The target was YacB, the toxin of a bacterial type II toxin-antitoxin system. The site lay across a helical stretch near the start of its chain and the edge of a neighbouring strand, and the binder was a nanobody.

Target sequence: EQNLMAAIELDERIGYSASSLAGQPHKGRNGRVEGTRELVIHPHFVLVYEVDGQWGKVYILRVLHTAQKWP

Starting nanobody: QVQLVESGGGSVQAGGSLRLSCAASGSIFSGNMVAWFRQAPGKGREGVAVIRDGPAYADAVKGRFTISQDNAKNTLYLQMNSLKPEDTAMYYCAARLIWVVDYDDPEGARKWYWGQGTQVTVSS

Co-folded model of the target and the binder:
Amino acid sequence: EQNLMAAIELDERIGYSASSLAGQPHKGRNGRVEGTRELVIHPHFVLVYEVDGQWGKVYILRVLHTAQKWP
Amino acid sequence: QVQLVESGGGSVQAGGSLRLSCAASGSIFSGNMVAWFRQAPGKGREGVAVIRDGPAYADAVKGRFTISQDNAKNTLYLQMNSLKPEDTAMYYCAARLIWVVDYDDPEGARKWYWGQGTQVTVSS
Repeated sequence: EQNLMAAIELDERIGYSASSLAGQPHKGRNGRVEGTRELVIHPHFVLVYEVDGQWGKVYILRVLHTAQKWP
Repeated sequence: QVQLVESGGGSVQAGGSLRLSCAASGSIFSGNMVAWFRQAPGKGREGVAVIRDGPAYADAVKGRFTISQDNAKNTLYLQMNSLKPEDTAMYYCAARLIWVVDYDDPEGARKWYWGQGTQVTVSS
């Protein structure tokens, strides 16, 4: 990204989407890697994450642009 | 515990260069947004440069400042060239950590972590 304010705004959207998983940890789809889930955020980004319901946590493993290779 | 420590500030004449460093106590720069901000006396804190998937710069510093990171050393850099008196400010390293979302503190994934700052003074 070439514009500083646009980069910060995008990161805030990513953070907001990540925080929303606390209330709905399974709303993402089953991930391409076993044991992970994927949440599509903004038209071009995907959070790859794991749910640890025992400890009440979600672990964000990657934030991918949709054009990036994964795994 | 995450700590960010800036260094490399100082006084220089206009036209000079400085290189700022920010050392992190943990492995925090990979996959997170990392940034330099600055605050001049009597003014608000403003963004200078950020990295997440690539660098982005405030218009006032484009072409003069370069942000970079060395993940192996867990260090963020800001190379500042062609310095102007208007660049005089306290410079802060910052990161947004989103690796763990706690059900009991979901807003933690949106929190910025800040260093204590390093002073840059540019005289005419």

All the structures and effects we will look at came from comparing computer predictions, and none was measured. Residues are numbered sequentially along each chain, without an antibody numbering scheme. Every replacement was made in the nanobody, on the best design so far, which we will call the template.

## Trial 1

Val50→Leu + Arg52→Ile + Tyr57→Ser + Ile98→Thr, applied to the starting nanobody, yielded a looser predicted binder. In the template, Val50 rested on the target's Leu4 and Ile8, Arg52 formed a salt bridge with its Asp11, and the other two positions made only glancing contact. The variant could not be placed reliably. Losing the charge pair was a plausible cause, though four simultaneous changes left that open.

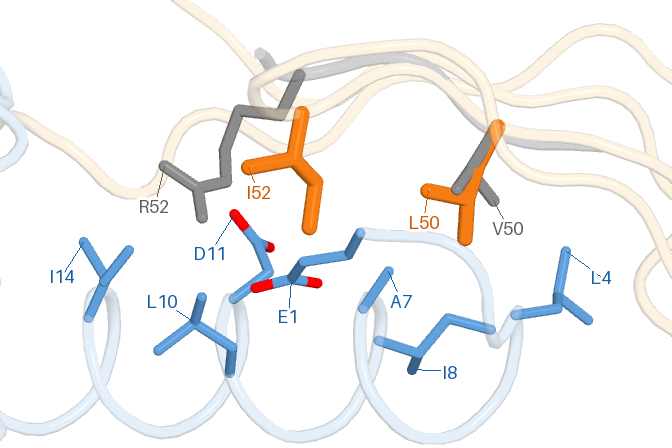
Arg52→Ile and Val50→Leu laid onto the template's pose near the target's Leu4, Ile8 and Asp11, with old side chains gray, new ones orange and target residues blue. In every panel, a dashed line is a polar contact in that particular model; the text goes by what most predictions agree on, which may be fewer bonds.

## Trial 2

Owing to Pro55→Trp + Val100→Tyr, the modelled complex weakened. Val100 had lain against the target's Lys57 and Tyr59, whereas tyrosine kept only Tyr59. Trp55, for all its bulk, merely brushed the start of the target chain. The compact valine may have fitted the strand better.

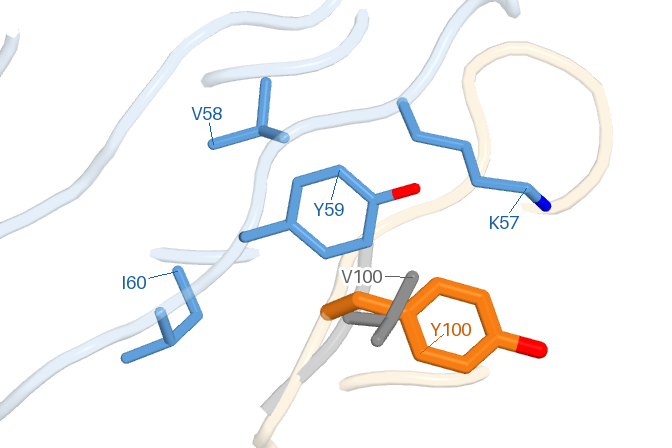
Val100→Tyr beside the target's Lys57 and Tyr59.

## Trial 3

The Val101→Leu + Tyr103→Leu variant was predicted to bind far worse. Both original CDR3 residues did two jobs. Their backbones hydrogen-bonded to the target's strand, Val101 to Val58 and Tyr103 to Gly56. They also packed against the target, Val101 on Ala18, Ala22 and Ile60, and Tyr103 on Ala22, Pro25, Gly56 and Lys57. No dependable pose emerged with the leucines, which suggested that shape mattered here as well as hydrophobicity.

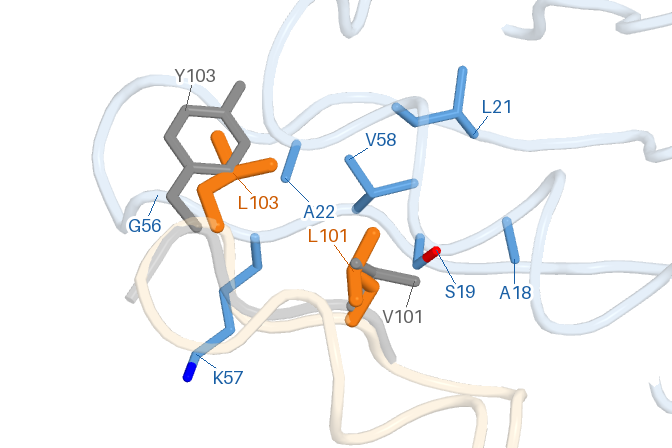
Tyr103→Leu and Val101→Leu near the target's Ala18, Ala22, Gly56 and Val58.

## Trial 4

For Pro55→Thr + Ile98→Arg + Trp99→Tyr + Asp102→Tyr, the computation gave tighter binding, and this became the template. Ile98 had only grazed the target. Arginine formed a salt bridge with the target's Asp11, hydrogen-bonded to that residue's backbone and lay along Ile14 and Gly15. A long aliphatic stem with a charged tip suits a nonpolar patch beside an acid.

Tyr99 kept the backbone bond to the target's Ile60 but lost tryptophan's packing on Ile60 and Leu61. Tyr102 traded a salt bridge with the target's Lys57 for packing against it, and Thr55 stayed peripheral. Arg98 looked the likeliest contributor, but it was not tested alone.

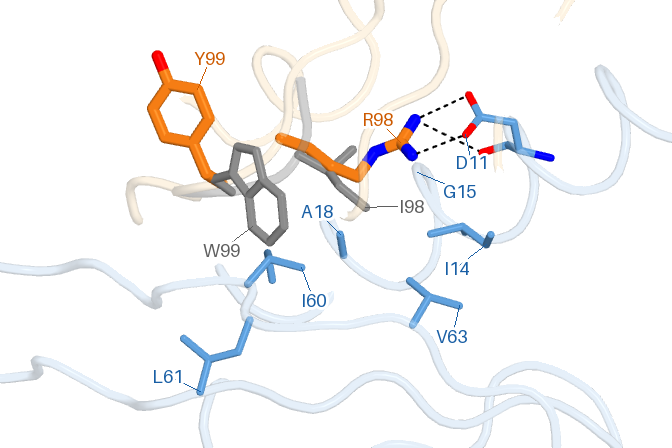
Ile98→Arg and Trp99→Tyr with the target's Asp11, Ile14, Gly15 and Ile60.

## Trial 5

Arg98→Leu + Arg110→Gly made the nanobody a far worse binder in the prediction. Leu98 still touched the target's Ile14 but could form neither polar bond to Asp11. Arg110 had packed on the target's Gly15 and Tyr16 and hydrogen-bonded to the latter, while glycine made no lasting contact. Two holds on the helix went at once, and the salt bridge from the binder's Arg96 to the target's Glu12 disappeared too.

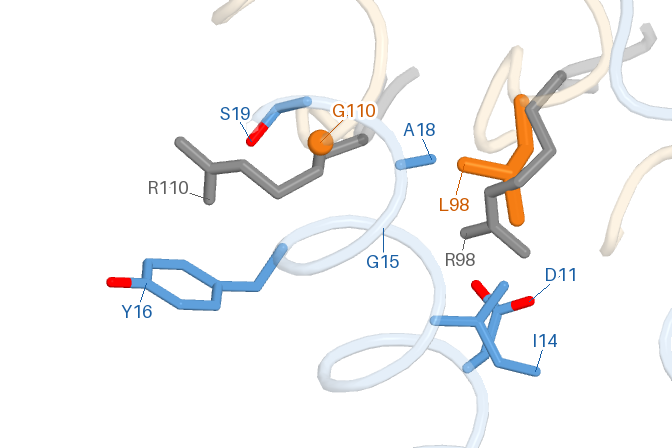
Arg98→Leu and Arg110→Gly facing the target's Asp11, Ile14, Gly15 and Tyr16.

## Trial 6

Ala58→Leu + Tyr103→Phe was expected to leave affinity about the same, so the template stayed. Phenylalanine preserved all of Tyr103's contacts and added the target's Gly53, suggesting that the hydroxyl was dispensable. Leu58 packed on the target's Glu1 and Leu4, where alanine had scarcely reached Leu4, but the extra contact brought no net gain.

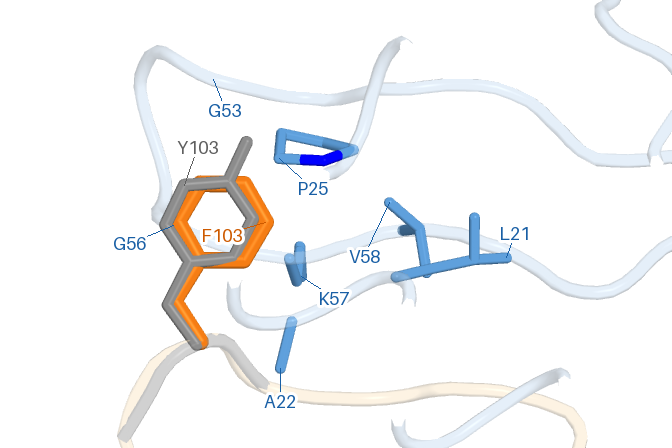
Tyr103→Phe among the target's Ala22, Pro25, Gly53, Gly56 and Lys57.

## Trial 7

Val50→Trp + Pro106→Leu yielded a much looser predicted binder, with no trustworthy pose. Val50 had sat against the target's Leu4. Pro106 had packed on the target's Ser19 and Ala22, with a hydrogen bond from its backbone to Ser19. Tryptophan may have crowded the helix, or losing proline's rigidity may have unsettled CDR3.

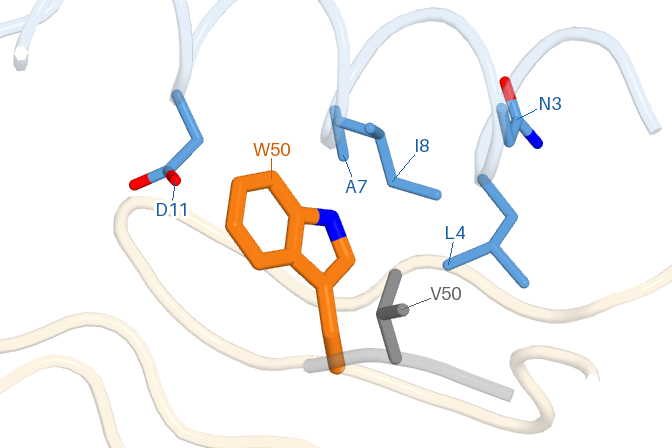
Val50→Trp near the target's Leu4, Ala7 and Ile8.

## Trial 8

With Arg98→Val + Tyr99→Trp, the computed complex weakened. Valine only skimmed the target's Ile14, Gly15 and Ile60, and the bonds from position 98 to Asp11 were gone. Trp99 kept the backbone bond to Ile60 without recovering its original packing. The binder's Arg52 gained a salt bridge to Asp11, which evidently did not make up the difference.

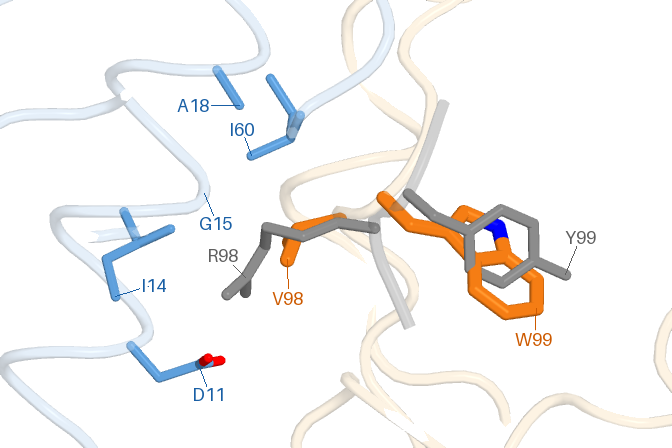
Arg98→Val and Tyr99→Trp near the target's Asp11, Ile14 and Ile60.

## Trial 9

The Tyr57→His + Ala58→Gln + Tyr99→Ala + Tyr103→Arg variant was predicted to bind worse. Ala99 and Arg103 both kept their backbone bonds to the strand, but Arg103 lost the ring's packing on the target's Ala22, Pro25 and Lys57. His57 gained packing on the target's Leu4 and Ala7, while Gln58 made no steady contact. Backbone pairing apparently needed support from the side chains.

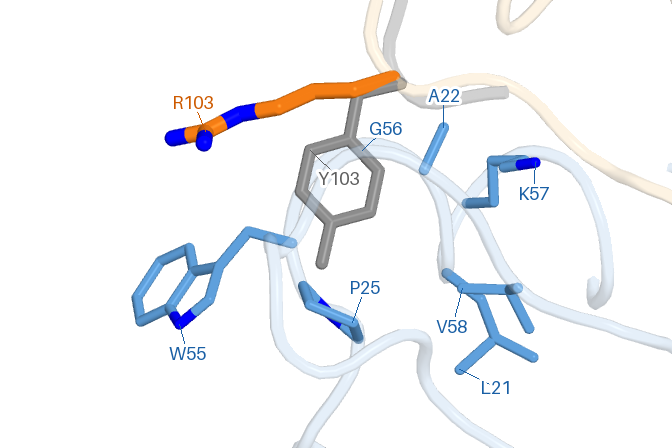
Tyr103→Arg beside the target's Ala22, Pro25, Gly56 and Lys57.

## Trial 10

For Met33→Ser + Thr55→Arg + Ala56→Val + Tyr103→Asp, computed binding was far weaker, and the placement was uncertain. Met33, in CDR1, had covered the target's Ala7, Ile8 and Asp11, while positions 55 and 56 had lain at the rim. Replacing both methionine and the Tyr103 ring with short polar groups probably stripped packing from both ends of the site.

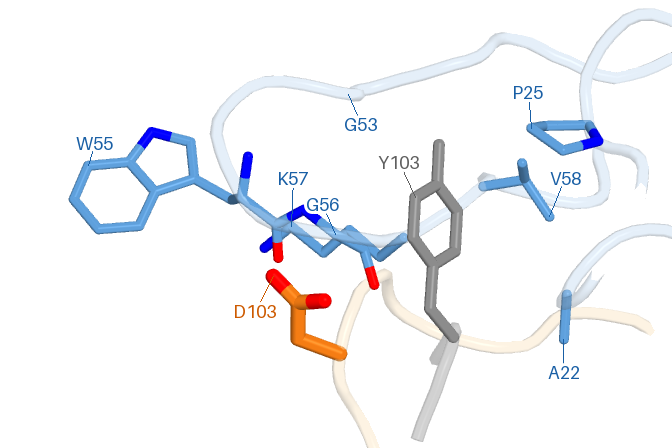
Tyr103→Asp laid onto the template's pose near the target's Ala22, Pro25 and Lys57.

## Trial 11

Met33→Pro + Arg110→Tyr made the modelled nanobody bind far worse, without a reliable pose. Proline lacks methionine's reach toward the target's Ala7 and Ile8, and it could also have distorted the binder's backbone. Tyrosine put a rigid ring where a flexible arginine had met the target's Gly15 and Tyr16. Either change could have been responsible.

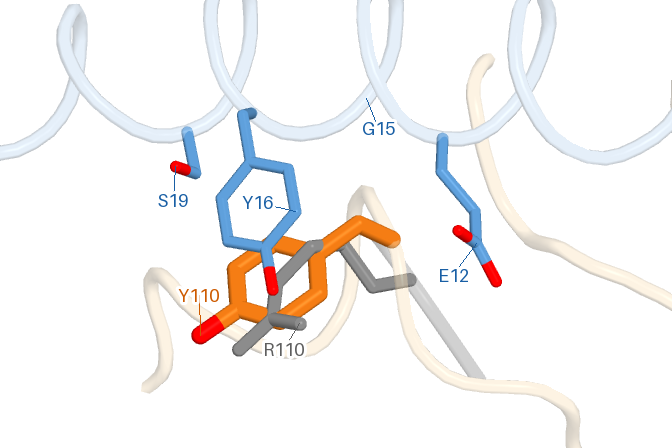
Arg110→Tyr facing the target's Gly15 and Tyr16.

## Trial 12

Ala56→Glu + Tyr99→Pro was expected to lower affinity. Glu56 packed on the target's Asn3 and Leu4, which alanine had only brushed, and even Pro99 retained the backbone bond to the target's Ile60. The binder's Arg52 stopped packing on the target's Asp11, but Arg96 began to. These contacts did not explain the decline.

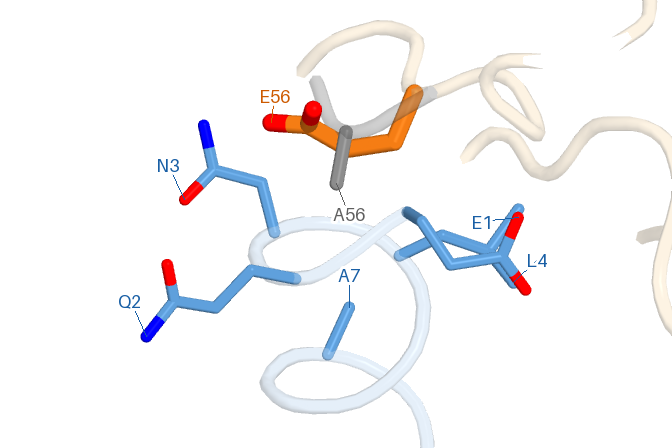
Ala56→Glu near the target's Gln2, Asn3 and Leu4.

## Trial 13

Thr55→Asn + Val101→Thr + Tyr103→Glu + Ala109→Gln yielded a far looser predicted binder that could not be positioned with confidence. Positions 55 and 109 had made little contact. Threonine resembles valine in shape, but would bring a hydroxyl against the target's nonpolar Ala18, Val58 and Ile60, while glutamate put a charge in place of the ring at 103. Polarity at these two positions was the likely problem.

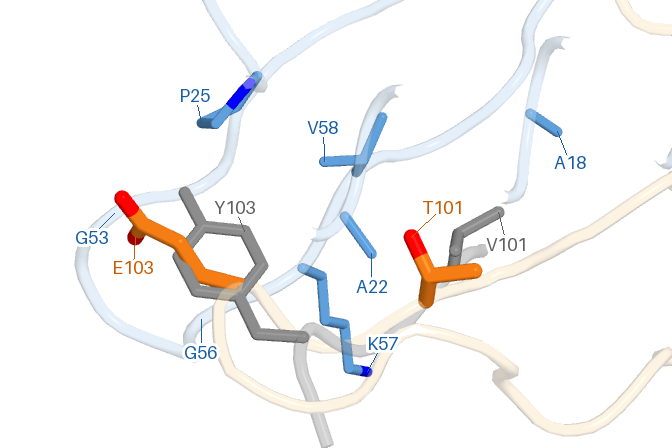
Tyr103→Glu and Val101→Thr near the target's Ala18, Ala22, Pro25 and Val58.

## Trial 14

Owing to Arg98→Leu + Glu107→Gly, the predicted complex weakened sharply. Leucine packed on the target's Ile14, Gly15 and Ile60, yet offered nothing polar to Asp11. Glu107 had only grazed the target's Ser19, although glycine could have loosened the loop. As in trials 5 and 8, the pattern suggested that nonpolar contact could not stand in for Arg98's bonds.

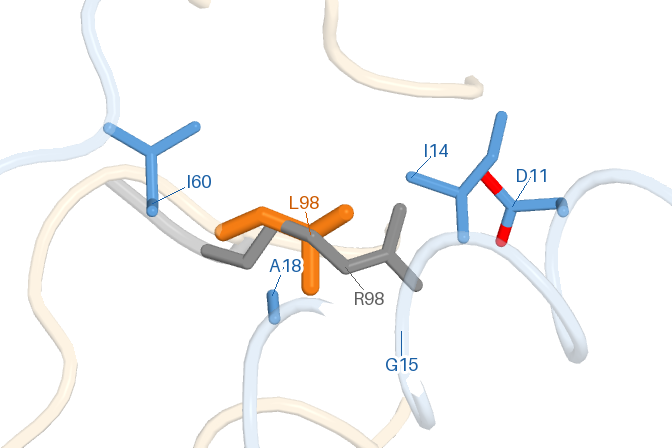
Arg98→Leu with the target's Asp11, Ile14, Gly15 and Ile60.

## Trial 15

The Ala109→Pro + Arg110→Leu variant was predicted to bind better, and it became the template. Proline packed on the target's Ala18, which alanine had hardly reached, and may have stiffened the loop. Leucine gave up the hydrogen bond to the target's Tyr16 but kept the packing on Gly15 and Tyr16, so that bond seemed unnecessary. The binder's Arg52 also gained a salt bridge to Asp11. The two replacements shared the credit.

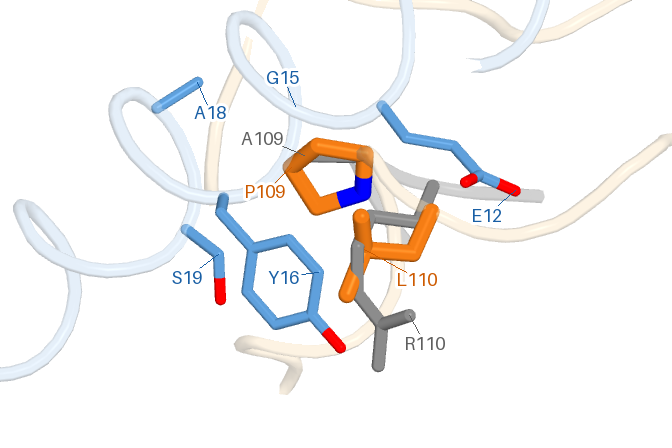
Arg110→Leu and Ala109→Pro against the target's Gly15, Tyr16 and Ala18.

## Trial 16

For Thr55→Val + Arg96→His + Tyr103→Arg + Pro109→Phe, the computation gave far weaker binding and no credible pose. Arg96 had formed salt bridges with the target's Asp11 and Glu12, which a shorter, mostly neutral histidine would struggle to maintain. The ring at 103 was also gone, and phenylalanine may have been too large for Pro109's place against the target's Ala18. Their separate effects remained unknown.

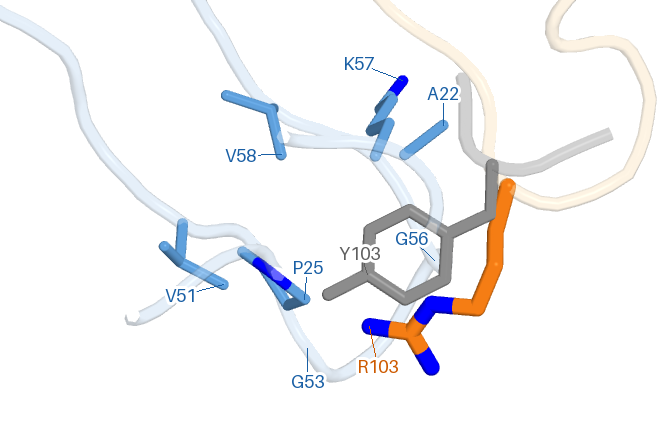
Tyr103→Arg near the target's Ala22, Pro25, Gly56 and Lys57.

## Trial 17

Tyr102→Leu + Tyr103→Gly made predicted binding far worse, and the pose was unresolved. Both tyrosines had packed on the target's Lys57, and Tyr103 had also reached Ala22 and Pro25. Glycine left no side chain for that surface, and its flexibility may have undermined the backbone pairing with the target's Gly56.

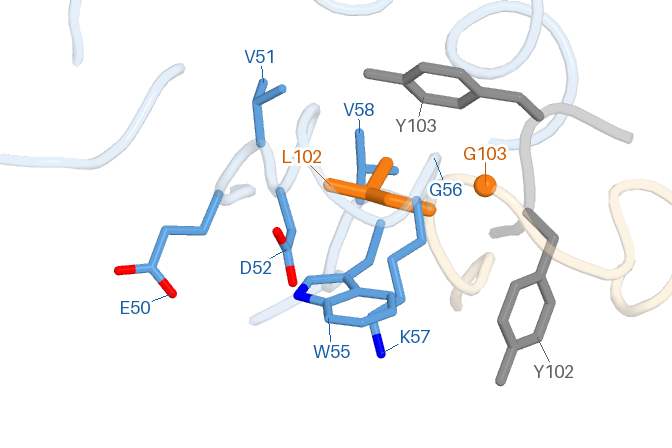
Tyr102→Leu and Tyr103→Gly laid onto the template's pose near the target's Gly56, Lys57 and Val58.

The best design overall was the one from trial 15, carrying Pro55→Thr + Ile98→Arg + Trp99→Tyr + Asp102→Tyr + Ala109→Pro + Arg110→Leu. It was predicted to bind far better than the starting nanobody, with a confidently modelled interface.

Final nanobody: QVQLVESGGGSVQAGGSLRLSCAASGSIFSGNMVAWFRQAPGKGREGVAVIRDGTAYADAVKGRFTISQDNAKNTLYLQMNSLKPEDTAMYYCAARLRYVVYYDDPEGPLKWYWGQGTQVTVSS

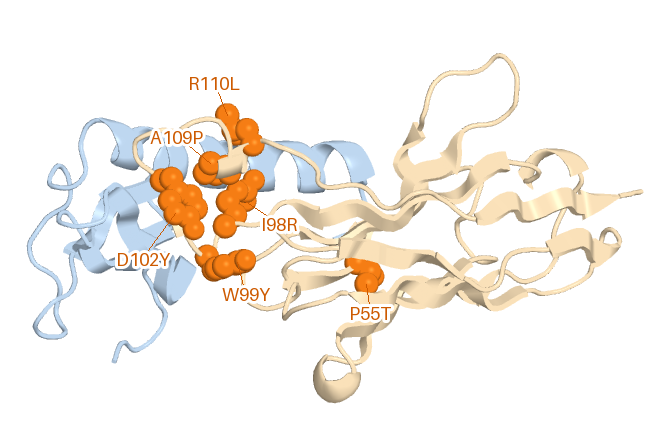
The whole final complex, with the target pale blue, the binder pale orange and side chains that differ from the start as orange spheres.

So what did this target want? Bearing in mind that replacements always came in groups, the predictions favored positive charge facing its Asp11 and Glu12, supplied by the binder's Arg52, Arg96 and Arg98. They favored a CDR3 backbone paired with the target's strand through positions 99, 101 and 103, with compact valines at 100 and 101 and an aromatic ring, tyrosine or phenylalanine, at 103. Along the helix, they favored moderately sized nonpolar side chains: the binder's Met33 and Val50 near the target's Ile8, Pro109 on Ala18 and Leu110 on Gly15 and Tyr16, with Pro106 bonded to Ser19.

The choices to avoid, on these predictions, were trading Arg98 for a nonpolar residue, removing the ring at 103, making 101 polar, shortening Met33, and putting large rings at 50, 109 or 110. Extra contact between CDR2 and the first few target residues brought no predicted gain in the combinations tried.